# Fitting a nanobody to a polar site on ribonuclease VapC

This site on ribonuclease VapC posed a problem in polar chemistry. Its largely helical surface mixed acidic and basic side chains with few hydrophobic ones, so a binder had to replace the water it displaced with suitable partners. All structures and binding changes described here were computed rather than measured.

Target sequence: MTRERYLIDKSALARWGKPTVRPVLDDLSQRALLAVSAAVEMEVLHSARSAAEADRLSHLLRGFDHLPCTDEVWDRAKEVQRLALFRGNHRALSMAHMLIAATAERHGVTVLHYDGDYDMIAAITGQAARWVVPSGTAD

Starting nanobody: QVQLVESGGALVQPGGSLRLSCAASGFTSRINFMRWYRQAPGKEREWVAGMNLAYGSTSYEDSVKGRFTISRDDARNTVYLQMNSLKPEDTAVYYCNVYDGTNYWGQGTQVTVSS

Here is the predicted structure of the unmutated complex.
Amino acid sequence: MTRERYLIDKSALARWGKPTVRPVLDDLSQRALLAVSAAVEMEVLHSARSAAEADRLSHLLRGFDHLPCTDEVWDRAKEVQRLALFRGNHRALSMAHMLIAATAERHGVTVLHYDGDYDMIAAITGQAARWVVPSGTAD
Amino acid sequence: QVQLVESGGALVQPGGSLRLSCAASGFTSRINFMRWYRQAPGKEREWVAGMNLAYGSTSYEDSVKGRFTISRDDARNTVYLQMNSLKPEDTAVYYCNVYDGTNYWGQGTQVTVSS
């Protein structure tokens, strides 16, 4: 039986220190069920306030499996953007979130997040996405 | 050269206890997670327990919760699995695991629980 794996978005990862989120992420990380992608790494490092913080974050991210962002992922992300345009939603979806979602879809894993963008993307693609904790409980 | 060495596996009777060790060496940076897996004959390798080495937090597979305890010795870069109330179902090869860009595994240590 295959355990469900997650591609963690920055929105969930950044909330790891919150009491409601810590038990969830501690458990998933200890079970080796969390992965990252290049887009997640870039967003996390973008938020670093110093070189020392960036080093600590990079070290933490090395502890997670890395899911490649292939040409097929880029093509799918562009397709999702086009479909969002027809729904009038495309400006609400960041490029990074579309790439993260397409990476997760390509590798058959669930996006683990705290960002409503993924509900909009899942409405387009039908892919699995999970709020790390219920919306409104880790603001 | 990265190396994980498990030890402590033995034959024990049901209800008995064992303590497994996993010594890590050759890693160039601090290890984030150390985990125990096990593989029974004819079955897939399954996760048993894990520890976040930065915070010391632990998690356990439901079937071992309350019976197994993971702990560490930071001075020796070693993780332990204390196994109490052992059952025949716990019979397996036990593996230590670290992920750092790729999965590293030890050679395994055999635990056999039998009368």

Numbering is sequential along each chain and follows no antibody scheme. All mutations were in the binder, and each mutant was compared with the parent sequence, meaning the best design up to that point.

## S29→N + S59→F + Y99→G

Against the target, this mutant was predicted to perform far worse than the parent sequence. Binder S59 had hydrogen-bonded to target D27 and Q30, while binder Y99 had rested on target G63, F64 and D65. No reliable complex emerged, but phenylalanine could not have supplied serine's side-chain hydrogen bonds.

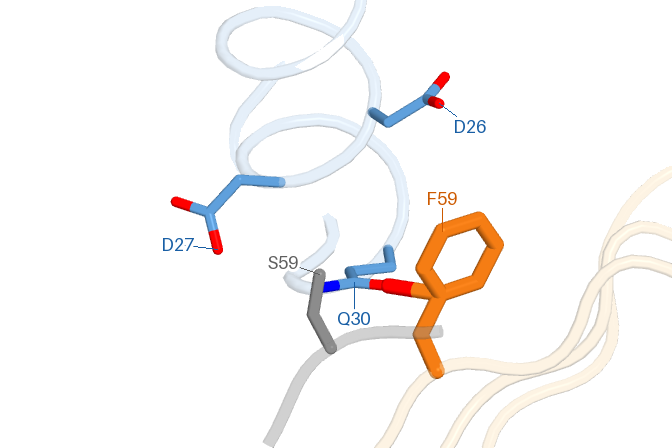
S59→F beside target D26, D27 and Q30, with the old side chain gray, the new one orange and target residues blue. Only one of the repeated predictions is pictured each time, with dashes for its possible hydrogen bonds; only those that persist from model to model count as bonds in the text.

## F33→L + G50→H

Calculations indicated that this pair strongly disfavored complex formation. Binder F33 had lain against target S29, Q30 and G63, and binder G50 had grazed target Q30. The mutant could not be placed with confidence, perhaps because histidine needed more room than glycine.

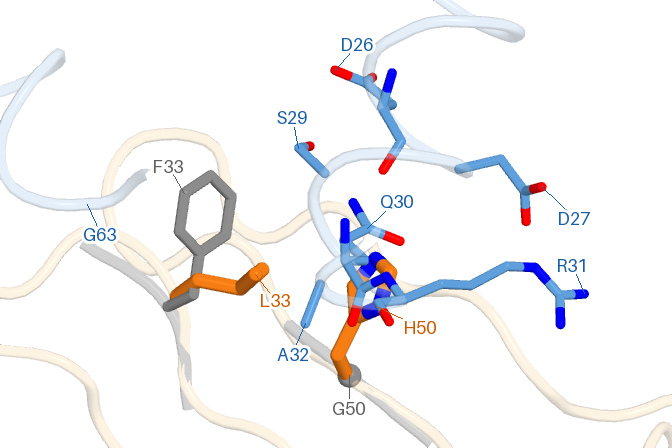
F33→L + G50→H laid onto the parent's pose, near target Q30 and G63.

## F33→Y + S57→T

According to the prediction, these mutations made the binder much worse at holding the target. Both added only a little bulk: a hydroxyl on the contacting ring, and a methyl on the serine that had bonded to target Q30. Without a dependable structure, the cause remained unclear.

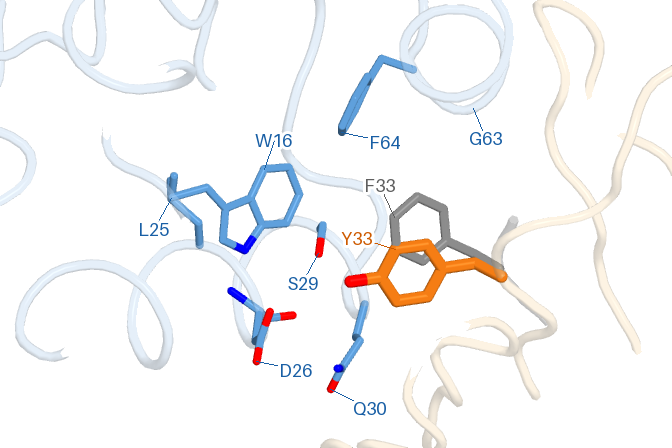
F33→Y laid onto the parent's pose, near target S29, Q30 and G63.

## R30→S + N52→S + Y99→A

This combination made the nanobody bind better in the model, and the mutant became the parent sequence. Binder S30 kept arginine's backbone hydrogen bond to target H59 and replaced its packing with a side-chain hydrogen bond. Binder position 52 still only brushed target Q30.

Binder A99 retained contact with target G63 but gave up tyrosine's contacts with F64 and D65. Nearby in CDR3, the backbones of D100 and G101 gained hydrogen bonds to target R62, and binder N103 bonded to target D65. Removing the ring may have let the loop settle closer, although no mutation was tested alone. In exchange, binder N32 lost a hydrogen bond to target H59, and binder F33 left target Q30.

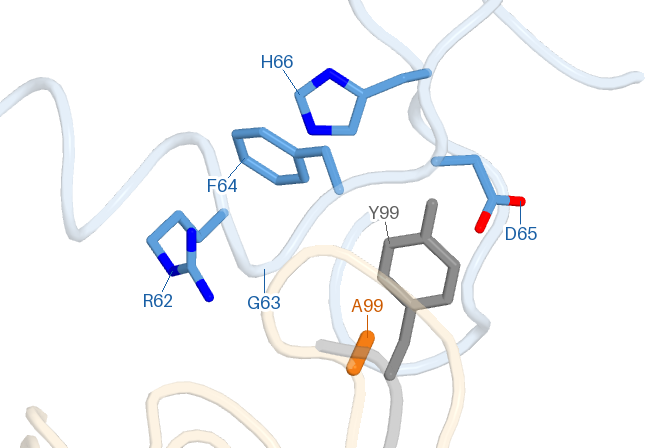
Y99→A beside target R62, G63, F64 and D65.

## F33→M + R35→Y + G50→N

This mutant's predicted performance fell far below that of the parent sequence. Binder R35 had hydrogen-bonded to the backbone of target S29 and Q30, a bridge that tyrosine would struggle to reproduce. No trustworthy pose was found, and the other mutations may also have contributed.

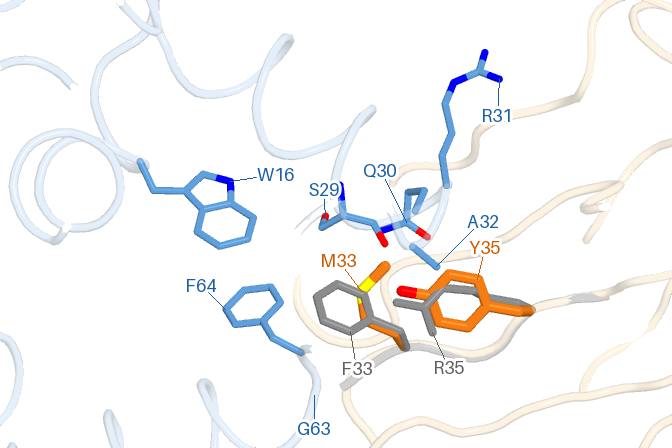
R35→Y + F33→M laid onto the parent's pose, near target S29, Q30 and G63.

## S29→D + R35→P + A99→N

In the calculations, these mutations heavily disfavored the complex. Proline removed the arginine that had reached the target backbone, and it may have distorted the binder's β-strand. The pose was too uncertain to show new contacts.

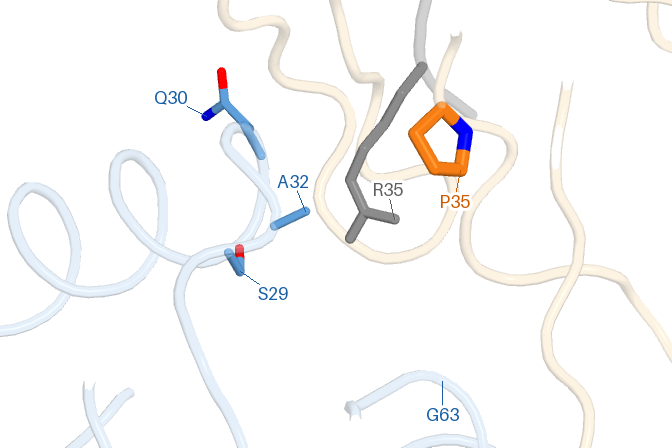
R35→P beside target S29, Q30 and A32.

## S29→R + N32→I

This pair was predicted to improve the binder's hold on the target, and both mutations were carried forward. Binder S29 had only skimmed target H59, whereas R29 lay against it and formed a salt bridge with target D55. Binder I32 traded asparagine's hydrogen bond to the target H59 backbone for packing against H59 and L60. Charge pairing, hydrophobic burial or both could explain the gain.

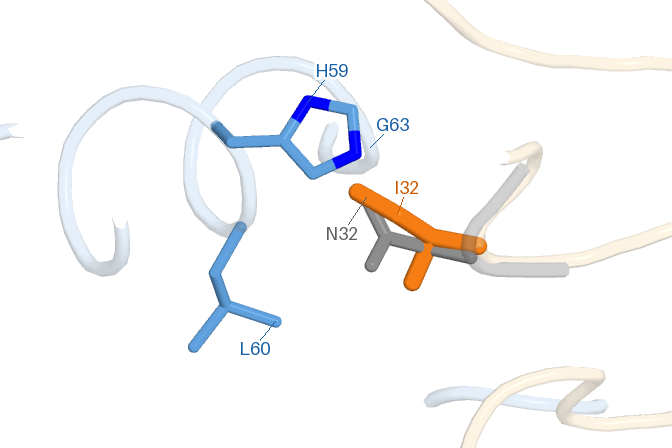
N32→I beside target H59, L60 and G63.

## R29→S + S57→T + N103→S

These mutations made the nanobody bind worse in the model. Binder T57 preserved serine's hydrogen bonds to target Q30, so the likelier costs were the lost salt bridge from binder R29 to target D55 and the lost hydrogen bond from binder N103 to target D65.

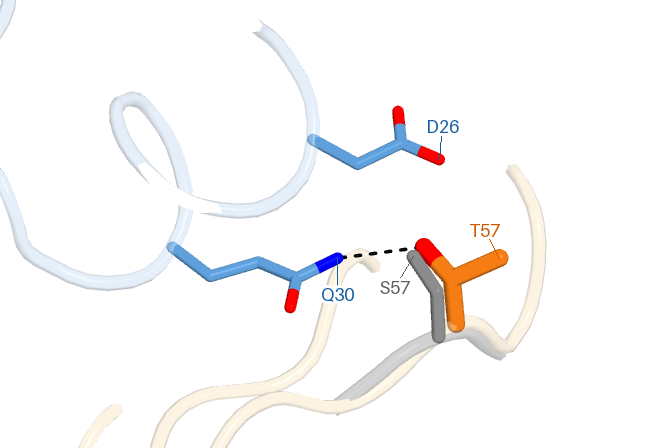
S57→T beside target D26 and Q30.

## R29→S + S59→P + A99→S

Against the target, this mutant was expected to fare far worse than the parent sequence. The salt bridge to target D55 disappeared again. Binder P59, with neither a hydroxyl nor a backbone NH, still touched target Q30 but lost serine's hydrogen bonds to D27 and Q30. Binder Y60 also lost its bond to target R31. New contacts, including a hydrogen bond from binder S99 to the target G63 backbone, apparently did not compensate.

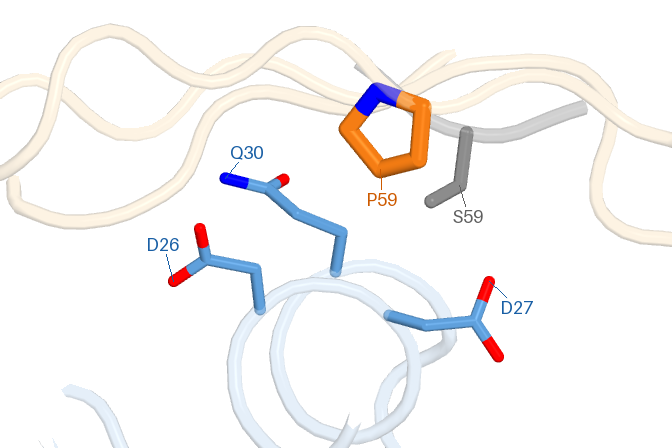
S59→P beside target D26, D27 and Q30.

## I32→P + Y55→S + S57→P

Calculations indicated that this set disfavored complex formation. Binder P32 touched target H59 and G63 but no longer L60, and binder S55 lost tyrosine's faint contact with target R22. Binder P57 leaned on target D26 and kept the backbone bond to Q30, but lost the side-chain bond. These losses, or proline's rigidity, may have been responsible.

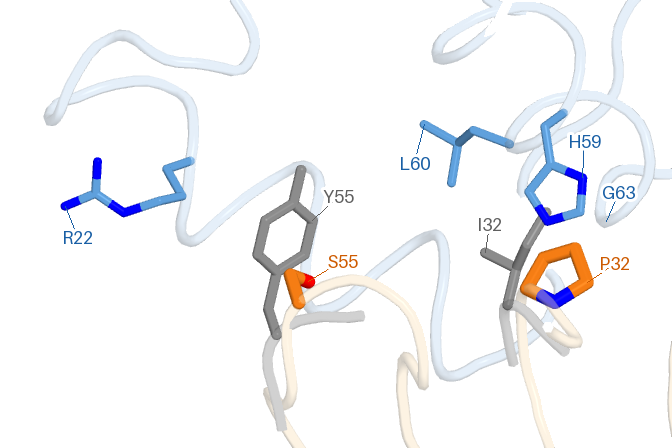
I32→P + Y55→S beside target R22, H59, L60 and G63.

## Y55→I + S57→A

According to the prediction, this pair left the binder about as good at holding the target, so the parent sequence stayed. Binder position 55 remained peripheral. Binder A57 kept the backbone bond to target Q30, suggesting that the serine hydroxyl was dispensable.

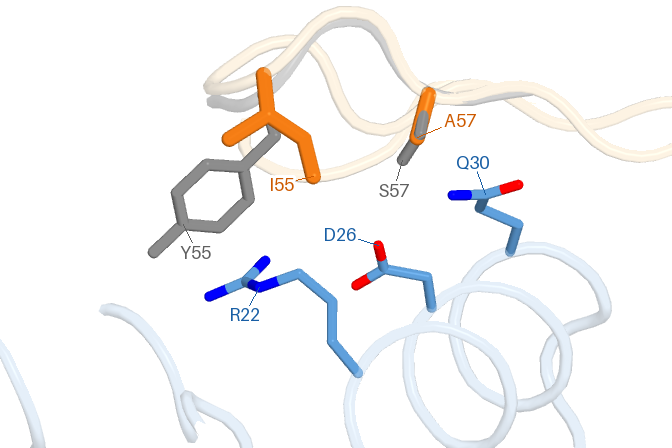
S57→A + Y55→I beside target R22, D26 and Q30.

## F33→L + S52→A + N103→E

These mutations made computed binding far worse. Binder E103 replaced a hydrogen bond to target D65 with a nearby like charge, a plausible source of repulsion. Binder L33 touched target S29 and Q30 instead of S29 and G63, and binder S30 lost its side-chain bond to target H59.

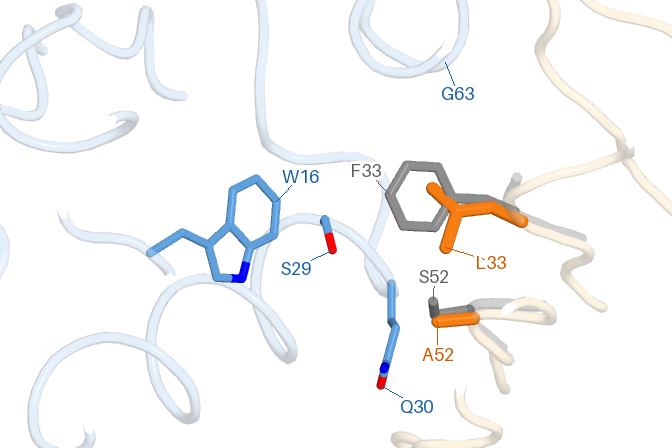
F33→L + S52→A beside target S29, Q30 and G63.

## F33→L + Y55→R + N103→D

This mutant was predicted to perform on par with the parent sequence and was not kept. Binder L33 shifted as before, and an acid again approached target D65. However, binder R55 packed against target R22 and formed a salt bridge with target D26. That may have offset the losses, although the shorter acid or the retained binder S52 could also explain the difference from the previous mutant.

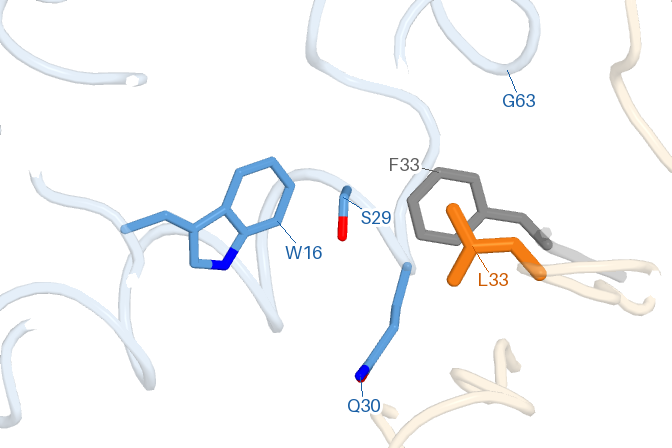
F33→L beside target W16, S29, Q30 and G63.

## I32→M + M51→H

The calculations found this pair roughly neutral toward complex formation, and the parent sequence remained. Binder M32 covered target H59 and L60 as isoleucine had, while binder H51 lost a marginal contact with target Q30. Gains elsewhere, including binder Y55 against target W16, may have balanced a lost hydrogen bond from binder S30 to target H59.

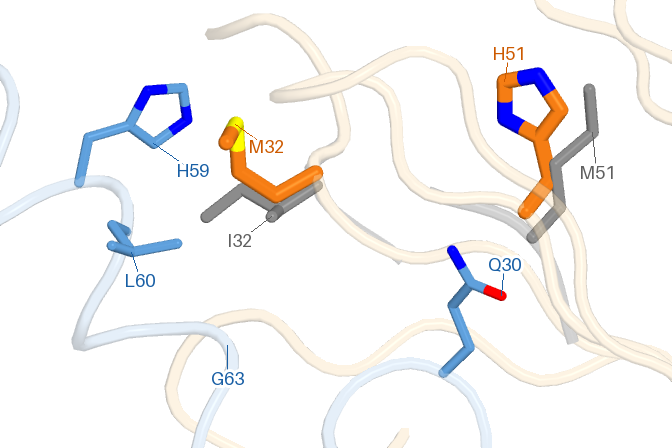
I32→M + M51→H beside target Q30, H59 and L60.

## G50→P + S57→A

The prediction showed a far poorer hold on the target with this pair, and no reliable pose emerged. Since S57→A had been tolerated earlier, proline was the likelier cause, perhaps by crowding target Q30 or straining the binder backbone.

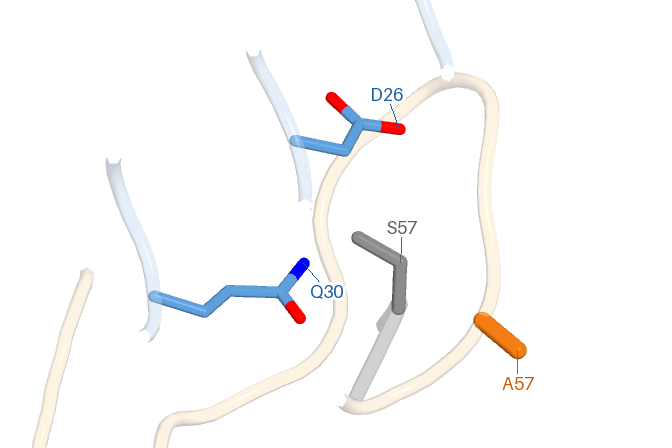
S57→A laid onto the parent's pose, near target D26 and Q30.

## S30→Q + F33→H + Y55→E

These mutations left modelled binding about the same and were not kept. Binder H33 lost the ring's contact with target G63 but hydrogen-bonded to target S29, and binder S52 gained a bond to target Q30. These gains may have offset the loss of binder S30's side-chain bond to target H59 and the like charge of binder E55 near target D26.

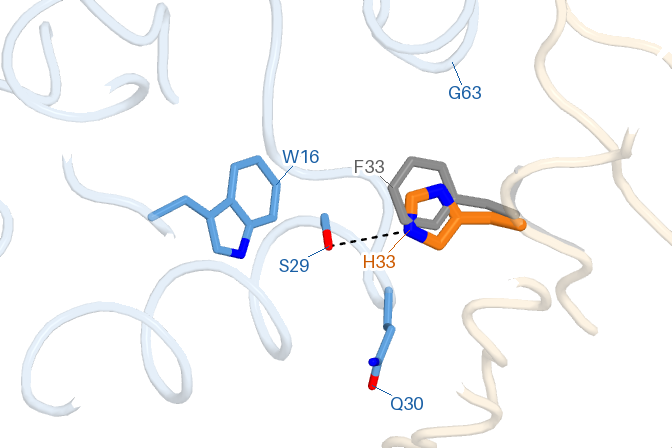
F33→H beside target W16, S29, Q30 and G63.

## The resulting design

The best design carried S29→R + R30→S + N32→I + N52→S + Y99→A. It was predicted to bind better than the starting nanobody, with a confidently modelled interface.

Final sequence: QVQLVESGGALVQPGGSLRLSCAASGFTRSIIFMRWYRQAPGKEREWVAGMSLAYGSTSYEDSVKGRFTISRDDARNTVYLQMNSLKPEDTAVYYCNVADGTNYWGQGTQVTVSS

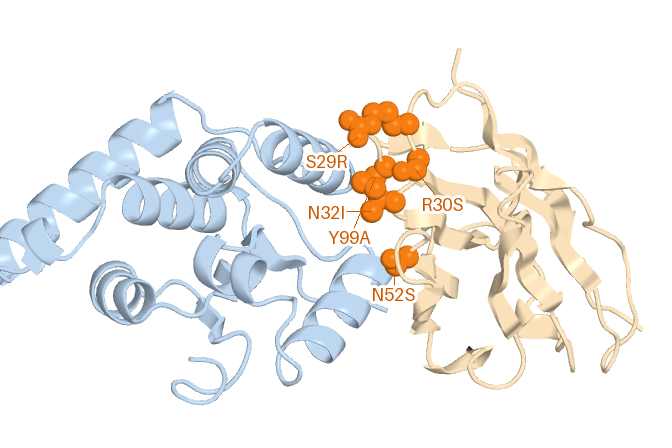
The final complex, with the target pale blue, the binder pale orange and side chains that differ from the start as orange spheres.

## What this target wants from a binder

Because mutations always came in groups, individual preferences remained inferences. In CDR1, the predictions favored arginine at binder position 29 to reach target D55, and a hydrophobic isoleucine or methionine at 32 to cover target H59 and L60. Phenylalanine suited binder position 33, though leucine and histidine were tolerated in some combinations.

Around target Q30, they favored preserving the hydrogen bonds of binder R35, W47 and S59, with a small residue at 57 and glycine at 50. In CDR3, they favored a small alanine at 99, an acidic D100 facing target R62, and a neutral donor, N103, facing target D65.

The predictions argued against proline at the tested binder positions and against replacing R35, G50 or S59, since every mutant that replaced one fared far worse. They also suggested caution with an acid at binder position 103, beside target D65.